Interviewer: What kind of surface does this nanobody cover on its target, the prefoldin subunit 5-like protein from Hydroidolina?

Designer: A helical one, where leucines and isoleucines lie among polar and charged side chains. All the structures and outcomes here are computed predictions, and none is a measurement.

Interviewer: The target sequence is: MAAVQESAANSQIQQIPLSQLSIQQLDQIKRDIEQEISVLSDSLNALKSAQQKFSDSLDNLTLISKENEGKALMVPITSSMYIPGIMDTSEKVLVDIGTGYYAEKSVDEAKKYFRRKIEFVAKQIDKVHPALSEKSKIRNALIEELSSKVSQHMAQQAPKNPVVKPVK

The starting nanobody, numbered sequentially rather than by an antibody scheme, is: EVQLVESGGGVVQPGGSLRLSCVASRIISSSYIIAWYRQTPGNQRDWLATIFGRDDTEYADSVKGRFTVSRDNAKNTVYLQMNSLRPEDTALYYCRDNNDVYWGQGTLVTVSS

Structure prediction before any mutation:
Amino acid sequence: MAAVQESAANSQIQQIPLSQLSIQQLDQIKRDIEQEISVLSDSLNALKSAQQKFSDSLDNLTLISKENEGKALMVPITSSMYIPGIMDTSEKVLVDIGTGYYAEKSVDEAKKYFRRKIEFVAKQIDKVHPALSEKSKIRNALIEELSSKVSQHMAQQAPKNPVVKPVK
Amino acid sequence: EVQLVESGGGVVQPGGSLRLSCVASRIISSSYIIAWYRQTPGNQRDWLATIFGRDDTEYADSVKGRFTVSRDNAKNTVYLQMNSLRPEDTALYYCRDNNDVYWGQGTLVTVSS
Repeated sequence: MAAVQESAANSQIQQIPLSQLSIQQLDQIKRDIEQEISVLSDSLNALKSAQQKFSDSLDNLTLISKENEGKALMVPITSSMYIPGIMDTSEKVLVDIGTGYYAEKSVDEAKKYFRRKIEFVAKQIDKVHPALSEKSKIRNALIEELSSKVSQHMAQQAPKNPVVKPVK
Repeated sequence: EVQLVESGGGVVQPGGSLRLSCVASRIISSSYIIAWYRQTPGNQRDWLATIFGRDDTEYADSVKGRFTVSRDNAKNTVYLQMNSLRPEDTALYYCRDNNDVYWGQGTLVTVSS
């Protein structure tokens, strides 16, 4: 039996069986948890998008290193990275570090920067996944109890309700 | 959801070579980070190498120069080429998608004379 508190635990750590809550209380808790799930899901999507952009930048840096060995043409690589002028042996790039600032880095330094950003985002994703999974389990328990209470309530108010059949 | 399956382990003599494969049992997600680990009995897993994106790699000092990670995206496979193997390389080897929480069963490598 799962007990749910909307704002995480209050100062009293106690389990309240869902069966003791009213339909109105269960519905309010369900709406609150669904909002939390939406926030976490949006965060997860943003983290995955950021990780993909960092990975693309790393791939482009690898391509530029190979072109430095035998070619001298330059293109914009990503919205976050520009190669200044004609390449020479110094192999410098400008990296968008956020907030409108760019840092000049060697190709090797830029690769290390993106590797660490990718790993950082991966750690954040690892934190979000368990939280999302736990809240989804709680929401499912709330839905199940709500369905049970609504059915029970309708049976008490009317001797025989018209047949409403869920689709299997 | 994505399952990675390690294979290619076996028994080799010191100084020998072995190539391990890491293949998804279904389509690997859009993750670009695959890492290799190994574990000896009674010890925690040691990180060995990571491949980022298409071609970028990092190696632990203990294997740098002897092990090489590569990727064949057409086959949905990441490889670990192990050269100049030593008895201390004997371990159970794992690959893992950095965004995934699952560990496979691993593939056993034994280096003995």

The first round is E58A, in the binder's CDR2 loop. Is it positive, negative or null for affinity?

Designer: Negative, the prediction says. The swap trades a negative charge for a methyl group. Neither version has a reliable placement on the target, so contacts can't explain the drop. The starting design remains the parent, meaning the best so far, on which each swap is made.

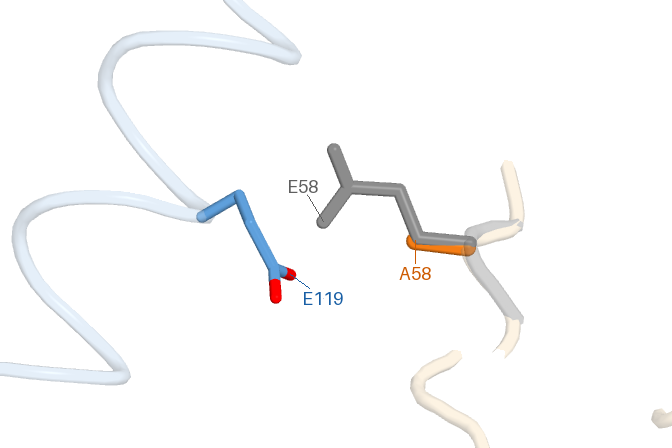
Binder swap E58A near target E119, with the old binder laid onto the new pose, the old side chain gray, the new one orange and the target's residues blue. Only one of the repeated predictions is pictured each time, with dashes for its possible hydrogen bonds; only those that persist from model to model count as bonds in the text.

Interviewer: Up, down or flat: binding after R54H?

Designer: Down, as modelled. A long, positive arginine in CDR2 becomes a shorter, mostly neutral ring. With no trustworthy pose for either design, the cause stays open.

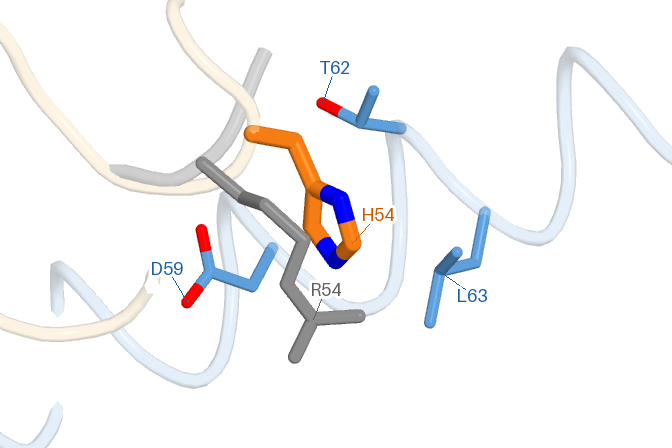
Binder swap R54H with target D59, T62 and L63.

Interviewer: Rank F52W/D55W against the parent. Which binds more strongly?

Designer: The parent is predicted to. The pair puts two bulky tryptophans into CDR2 and removes a charge. The pose remains uncertain, and I can't separate the effects of the two swaps.

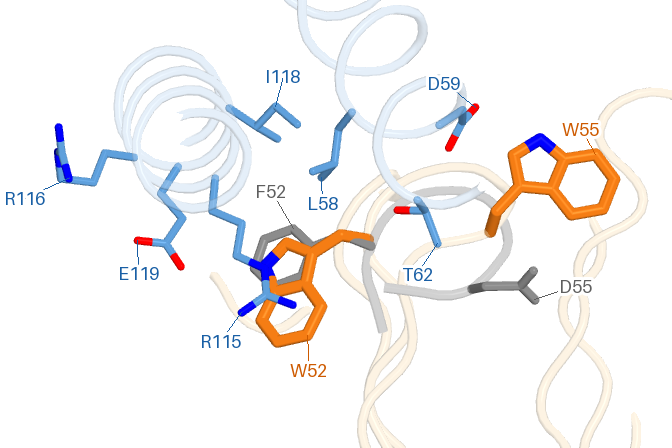
Binder swaps F52W/D55W with target L58, D59, T62, R115, R116, I118 and E119.

Interviewer: Any binding benefit from D55T?

Designer: None; it's a predicted liability. Threonine, like tryptophan, removes the binder's negative charge here. The aspartate may be useful, but there is no dependable pose to show how.

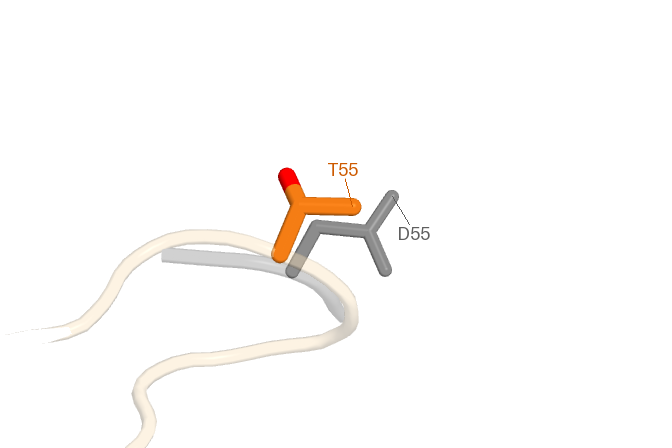
Binder swap D55T, with the old binder laid onto the new pose and no target residue close enough to draw.

Interviewer: In your opinion, does E58R push affinity up or down?

Designer: Down, by the computation, and again without a settled pose. Both removing and reversing this charge do worse, which suggests that binder position 58 prefers an acid.

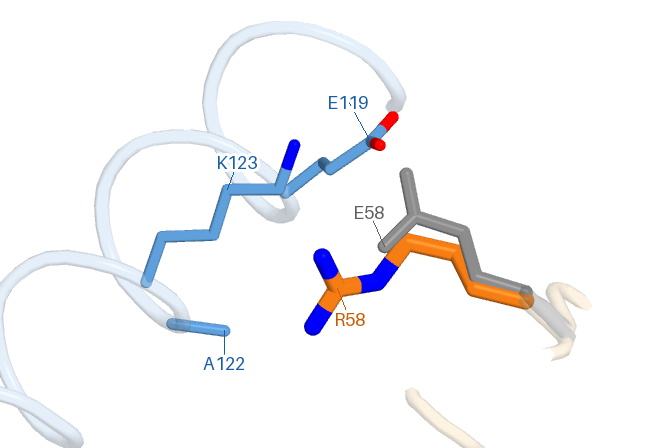
Binder swap E58R with target E119, A122 and K123, the old binder laid onto the new pose.

Interviewer: Is D56T/N99S deleterious to binding?

Designer: Yes, it's expected to be. It removes an acid from CDR2 and shortens a polar side chain in CDR3. I have no reliable contacts to assign blame with, and the starting design is still the parent.

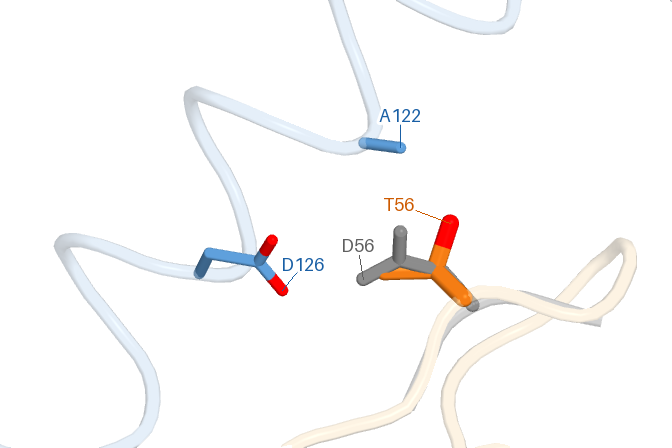
Binder swap D56T with target A122 and D126, the old binder laid onto the new pose.

Interviewer: Rate N99S alone: positive, negative or null?

Designer: Positive, most likely, and it becomes the parent. The prediction now places the binder with some confidence, with S99 just brushing target K48, Q51 and I125. Such light contact hardly explains the gain, though the smaller serine may let CDR3 settle against the helices. It also points to D56T as the harmful half of the previous pair.

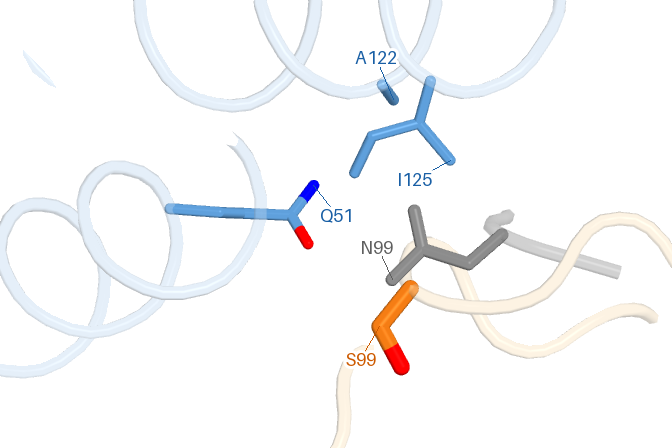
Binder swap N99S with target Q51, A122 and I125.

Interviewer: Is binding up, down or flat after R96K?

Designer: Up, as predicted by the model, so the swap is carried forward. At this CDR3 position, both arginine and lysine form a salt bridge, a pairing of opposite charges, with target D126. Lysine's smaller charged tip may fit more easily, but the contacts don't distinguish them.

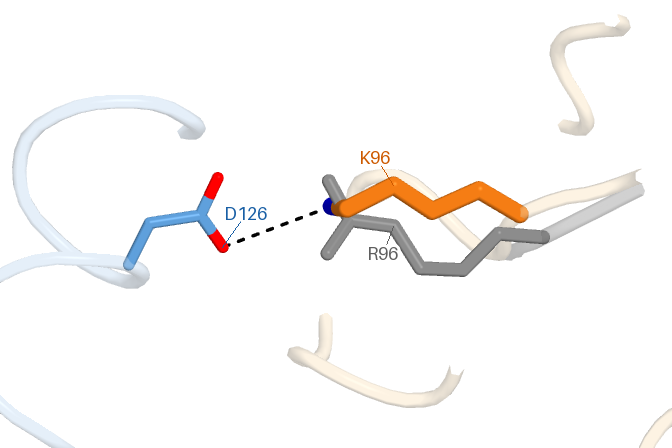
Binder swap R96K with target D126.

Interviewer: Which binds more strongly, F52I or the parent?

Designer: The parent, by a wide predicted margin. The binder's F52 ring, in CDR2, rests against target L58, R115 and I118, and with isoleucine the binder loses its defined pose. Both residues are hydrophobic, so I infer that this patch needs the broad, flat face of a ring, which a branched chain can't supply.

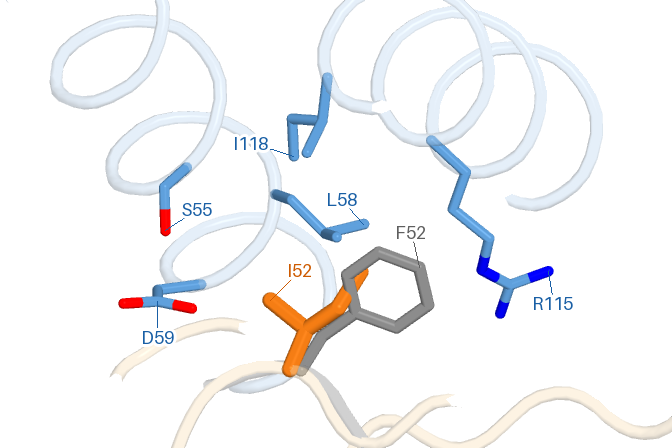
Binder swap F52I with target S55, L58, D59, R115 and I118, the variant laid onto the parent's pose.

Interviewer: Does F52Y/G53K bring any benefit?

Designer: None. It's a large predicted liability. In the parent, F52 covers that patch while the neighboring G53 grazes target D59. Adding a hydroxyl to one and a long, charged side chain to the other leaves no credible placement. Either swap could be responsible.

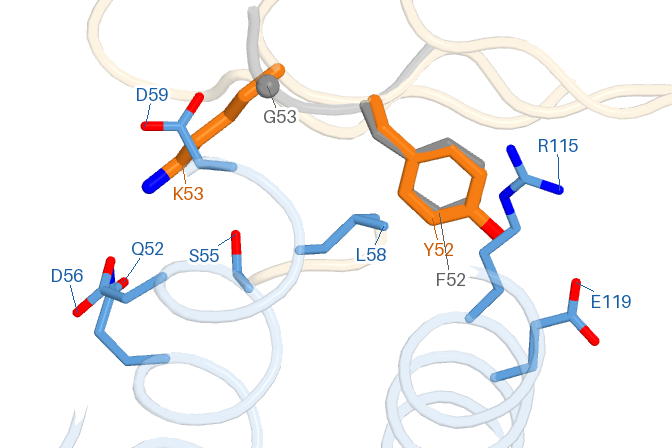
Binder swaps F52Y/G53K with target Q52, S55, D56, L58, D59, R115 and E119.

Interviewer: Which way would you say G53A moves affinity?

Designer: Sharply down, in the model. The glycine's light touch on target D59 gives way to an unresolved pose, although only a methyl group is added. There may be no room for a side chain, or CDR2 may need a backbone bend that only glycine makes easily.

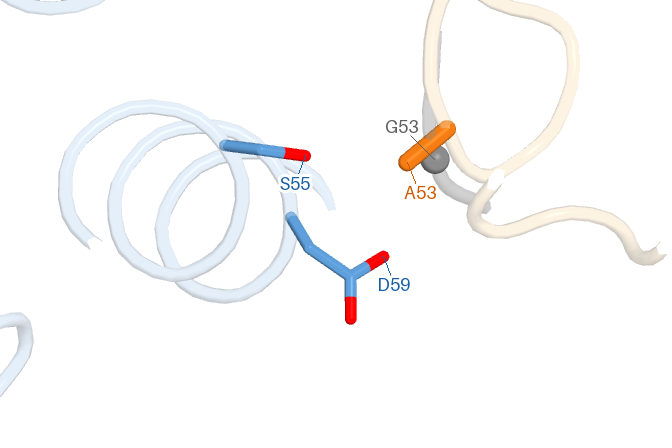
Binder swap G53A with target S55 and D59.

Interviewer: Is V101G deleterious?

Designer: No, it's predicted to be advantageous, and it joins the parent. The binder's V101 lies against target D126 and H129, whereas glycine only skims those two and I125. Next door in CDR3, however, D100 gains a salt bridge with target K48 and a backbone hydrogen bond to target H129. Giving up the valine plausibly frees the loop to make these polar contacts.

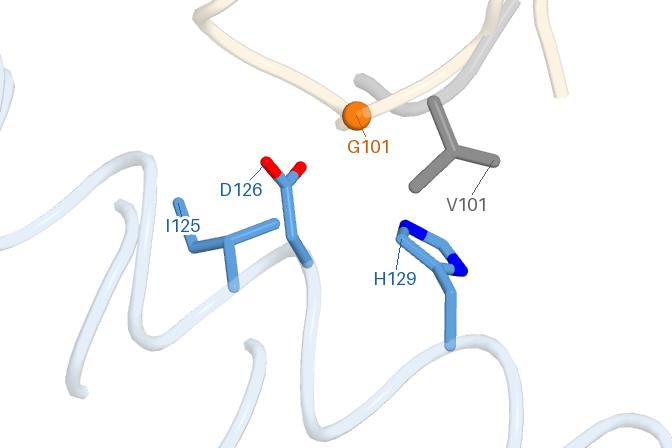
Binder swap V101G with target I125, D126 and H129.

Interviewer: How do you rate F52Y on its own: positive, negative or null?

Designer: Null, going by the prediction, so the parent keeps F52. Tyrosine sits against the same target residues, L58, R115 and I118, which fits the need for a ring. That makes G53K the likelier culprit in the earlier pair, although the parent has changed since then.

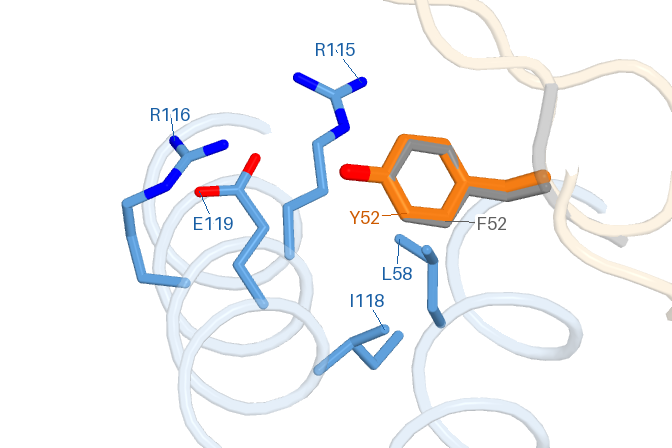
Binder swap F52Y with target L58, R115, R116, I118 and E119.

Interviewer: Up, down or flat after Y102Q?

Designer: Predicted binding is flat, and Y102 stays. This CDR3 tyrosine leans on target H129, while glutamine scarcely reaches it. Apparently that packing contributes little, so a visible contact need not be an important one.

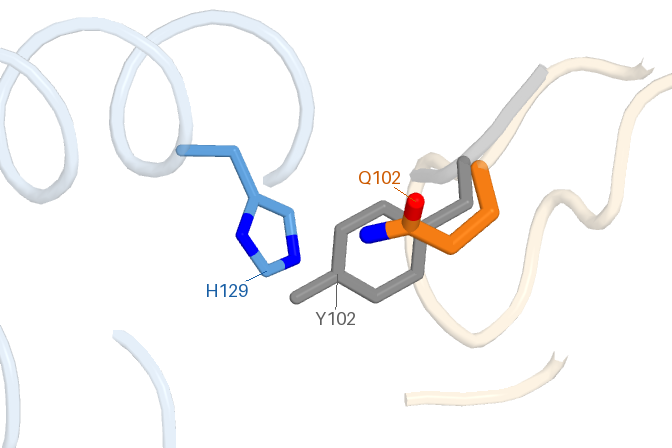
Binder swap Y102Q with target H129.

Interviewer: Rank N98G/D100N against the parent. Which is stronger?

Designer: The variant appears stronger in the model and becomes the parent. Binder position 98 keeps its backbone hydrogen bond to target Q51 but stops pressing on target A122. At binder position 100, packing and a salt bridge with target K48 give way to a hydrogen bond, and the backbone bond to target H129 persists.

The effects reach the other loops. In CDR1, Y32 now nestles against target Q51 and Q52 and hydrogen-bonds to the latter. In CDR2, R54 loses its packing against target L63, and D56 its salt bridge with target K111. The binder may be shifting toward the glutamines, but neither swap can take the credit alone.

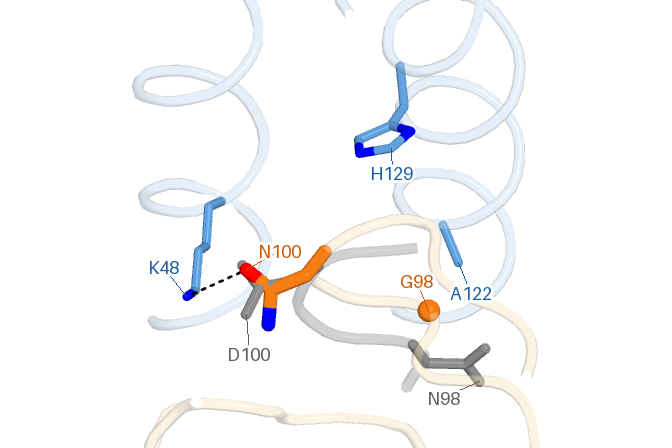
Binder swaps N98G/D100N with target K48, A122 and H129.

Interviewer: Any binding benefit from K96G/G98H?

Designer: None; the pair is a computed liability. Glycine at binder position 96 gives up the salt bridge with target D126 and holds no steady contact. H98 keeps the backbone bond to target Q51 and adds packing against target A122.

Elsewhere, binder Y32 loses its hold on target Q51 and Q52. Binder R54 gains packing against target T62 and a backbone hydrogen bond to target K66, and binder D56 recovers its bridge to target K111. These gains seem not to cover the losses, though each swap's share is unclear.

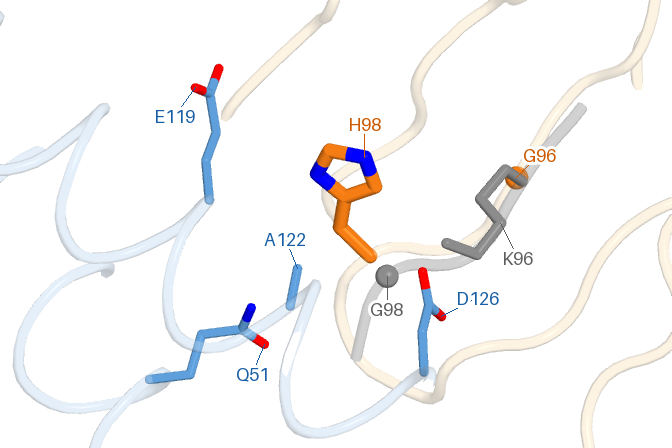
Binder swaps K96G/G98H with target Q51, E119, A122 and D126.

Interviewer: What's your view on K96A: does it push affinity up or down?

Designer: Far down, according to the prediction. Alanine can't form the salt bridge with target D126, and the binder no longer has a convincing pose. Arginine and lysine both make that bridge, and both variants lacking the charge do worse, so it looks like an anchor. The contacts don't explain why the glycine pair retains a pose when alanine doesn't.

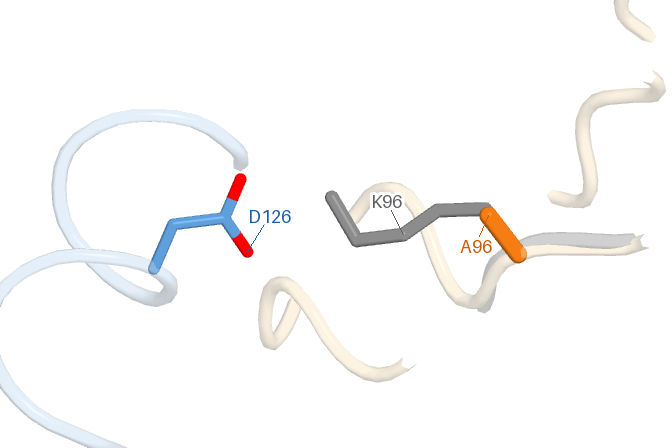
Binder swap K96A with target D126, the variant laid onto the parent's pose.

Interviewer: Is S30D deleterious to binding?

Designer: No, it's modelled as neutral, and the parent keeps S30. This CDR1 serine makes only glancing contact with target K48, whereas the aspartate variant has a backbone hydrogen bond to it. No salt bridge appears despite the opposite charges, and the new bond may simply replace one with water.

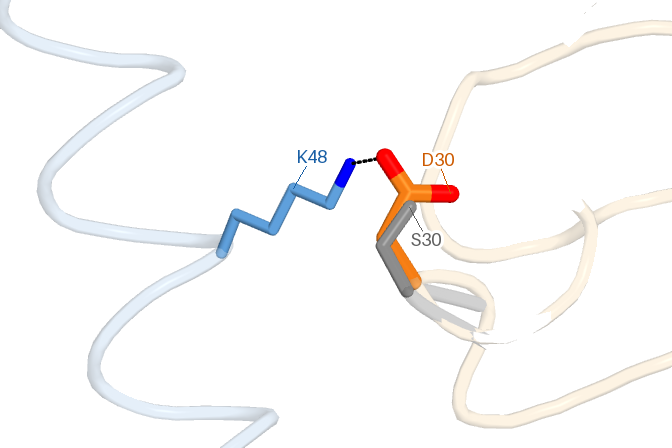
Binder swap S30D with target K48.

Interviewer: Which design is best overall?

Designer: The one carrying R96K/N98G/N99S/D100N/V101G, all in CDR3. It is predicted to be far better than the start, with moderate confidence in its interface. Its sequence is: EVQLVESGGGVVQPGGSLRLSCVASRIISSSYIIAWYRQTPGNQRDWLATIFGRDDTEYADSVKGRFTVSRDNAKNTVYLQMNSLRPEDTALYYCKDGSNGYWGQGTLVTVSS

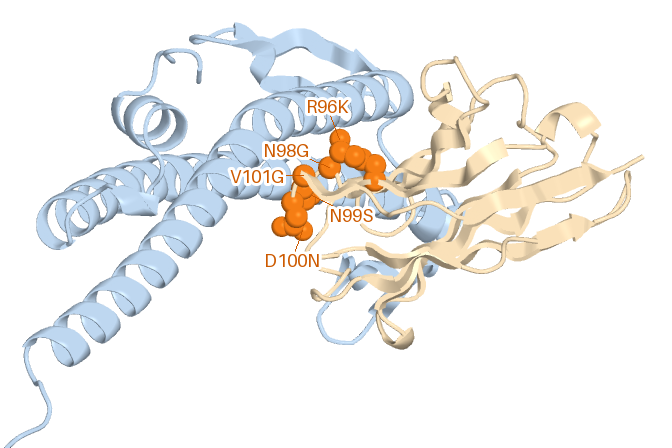
The whole final complex, with the target pale blue, the binder pale orange and the side chains that differ from the start as orange spheres.

Interviewer: What does this target want from a binder?

Designer: The predictions favor two anchors. One is a phenylalanine or tyrosine ring at binder position 52, lying against target L58, R115 and I118. The other is a positive charge at binder position 96, preferably lysine, facing target D126.

Around the ring, they favor glycine at binder position 53 and acids at 56 and 58. In the final model, both acids form salt bridges with target R115, and binder E58 also pairs with target R116, despite the like charge of target E119 nearby. Binder I33 adds packing against target I118 and E119, and binder R54 makes a backbone hydrogen bond to target D59.

In CDR3, they favor glycines and small, neutral polar residues from 98 to 101. G98 and S99 hydrogen-bond to target Q51, and N100 to target K48 and H129, while the CDR1 residue Y32 lies along target K48, Q51, Q52 and S55. Binder positions 30 and 102 each tolerate the one swap tried.

The changes to avoid in the binder, on these predictions, are isoleucine at 52, a side chain at 53 and loss of the charge at 96. Histidine at 54 and replacement of the acids at 55, 56 or 58 also look unfavorable, though that evidence comes from designs with no reliable pose.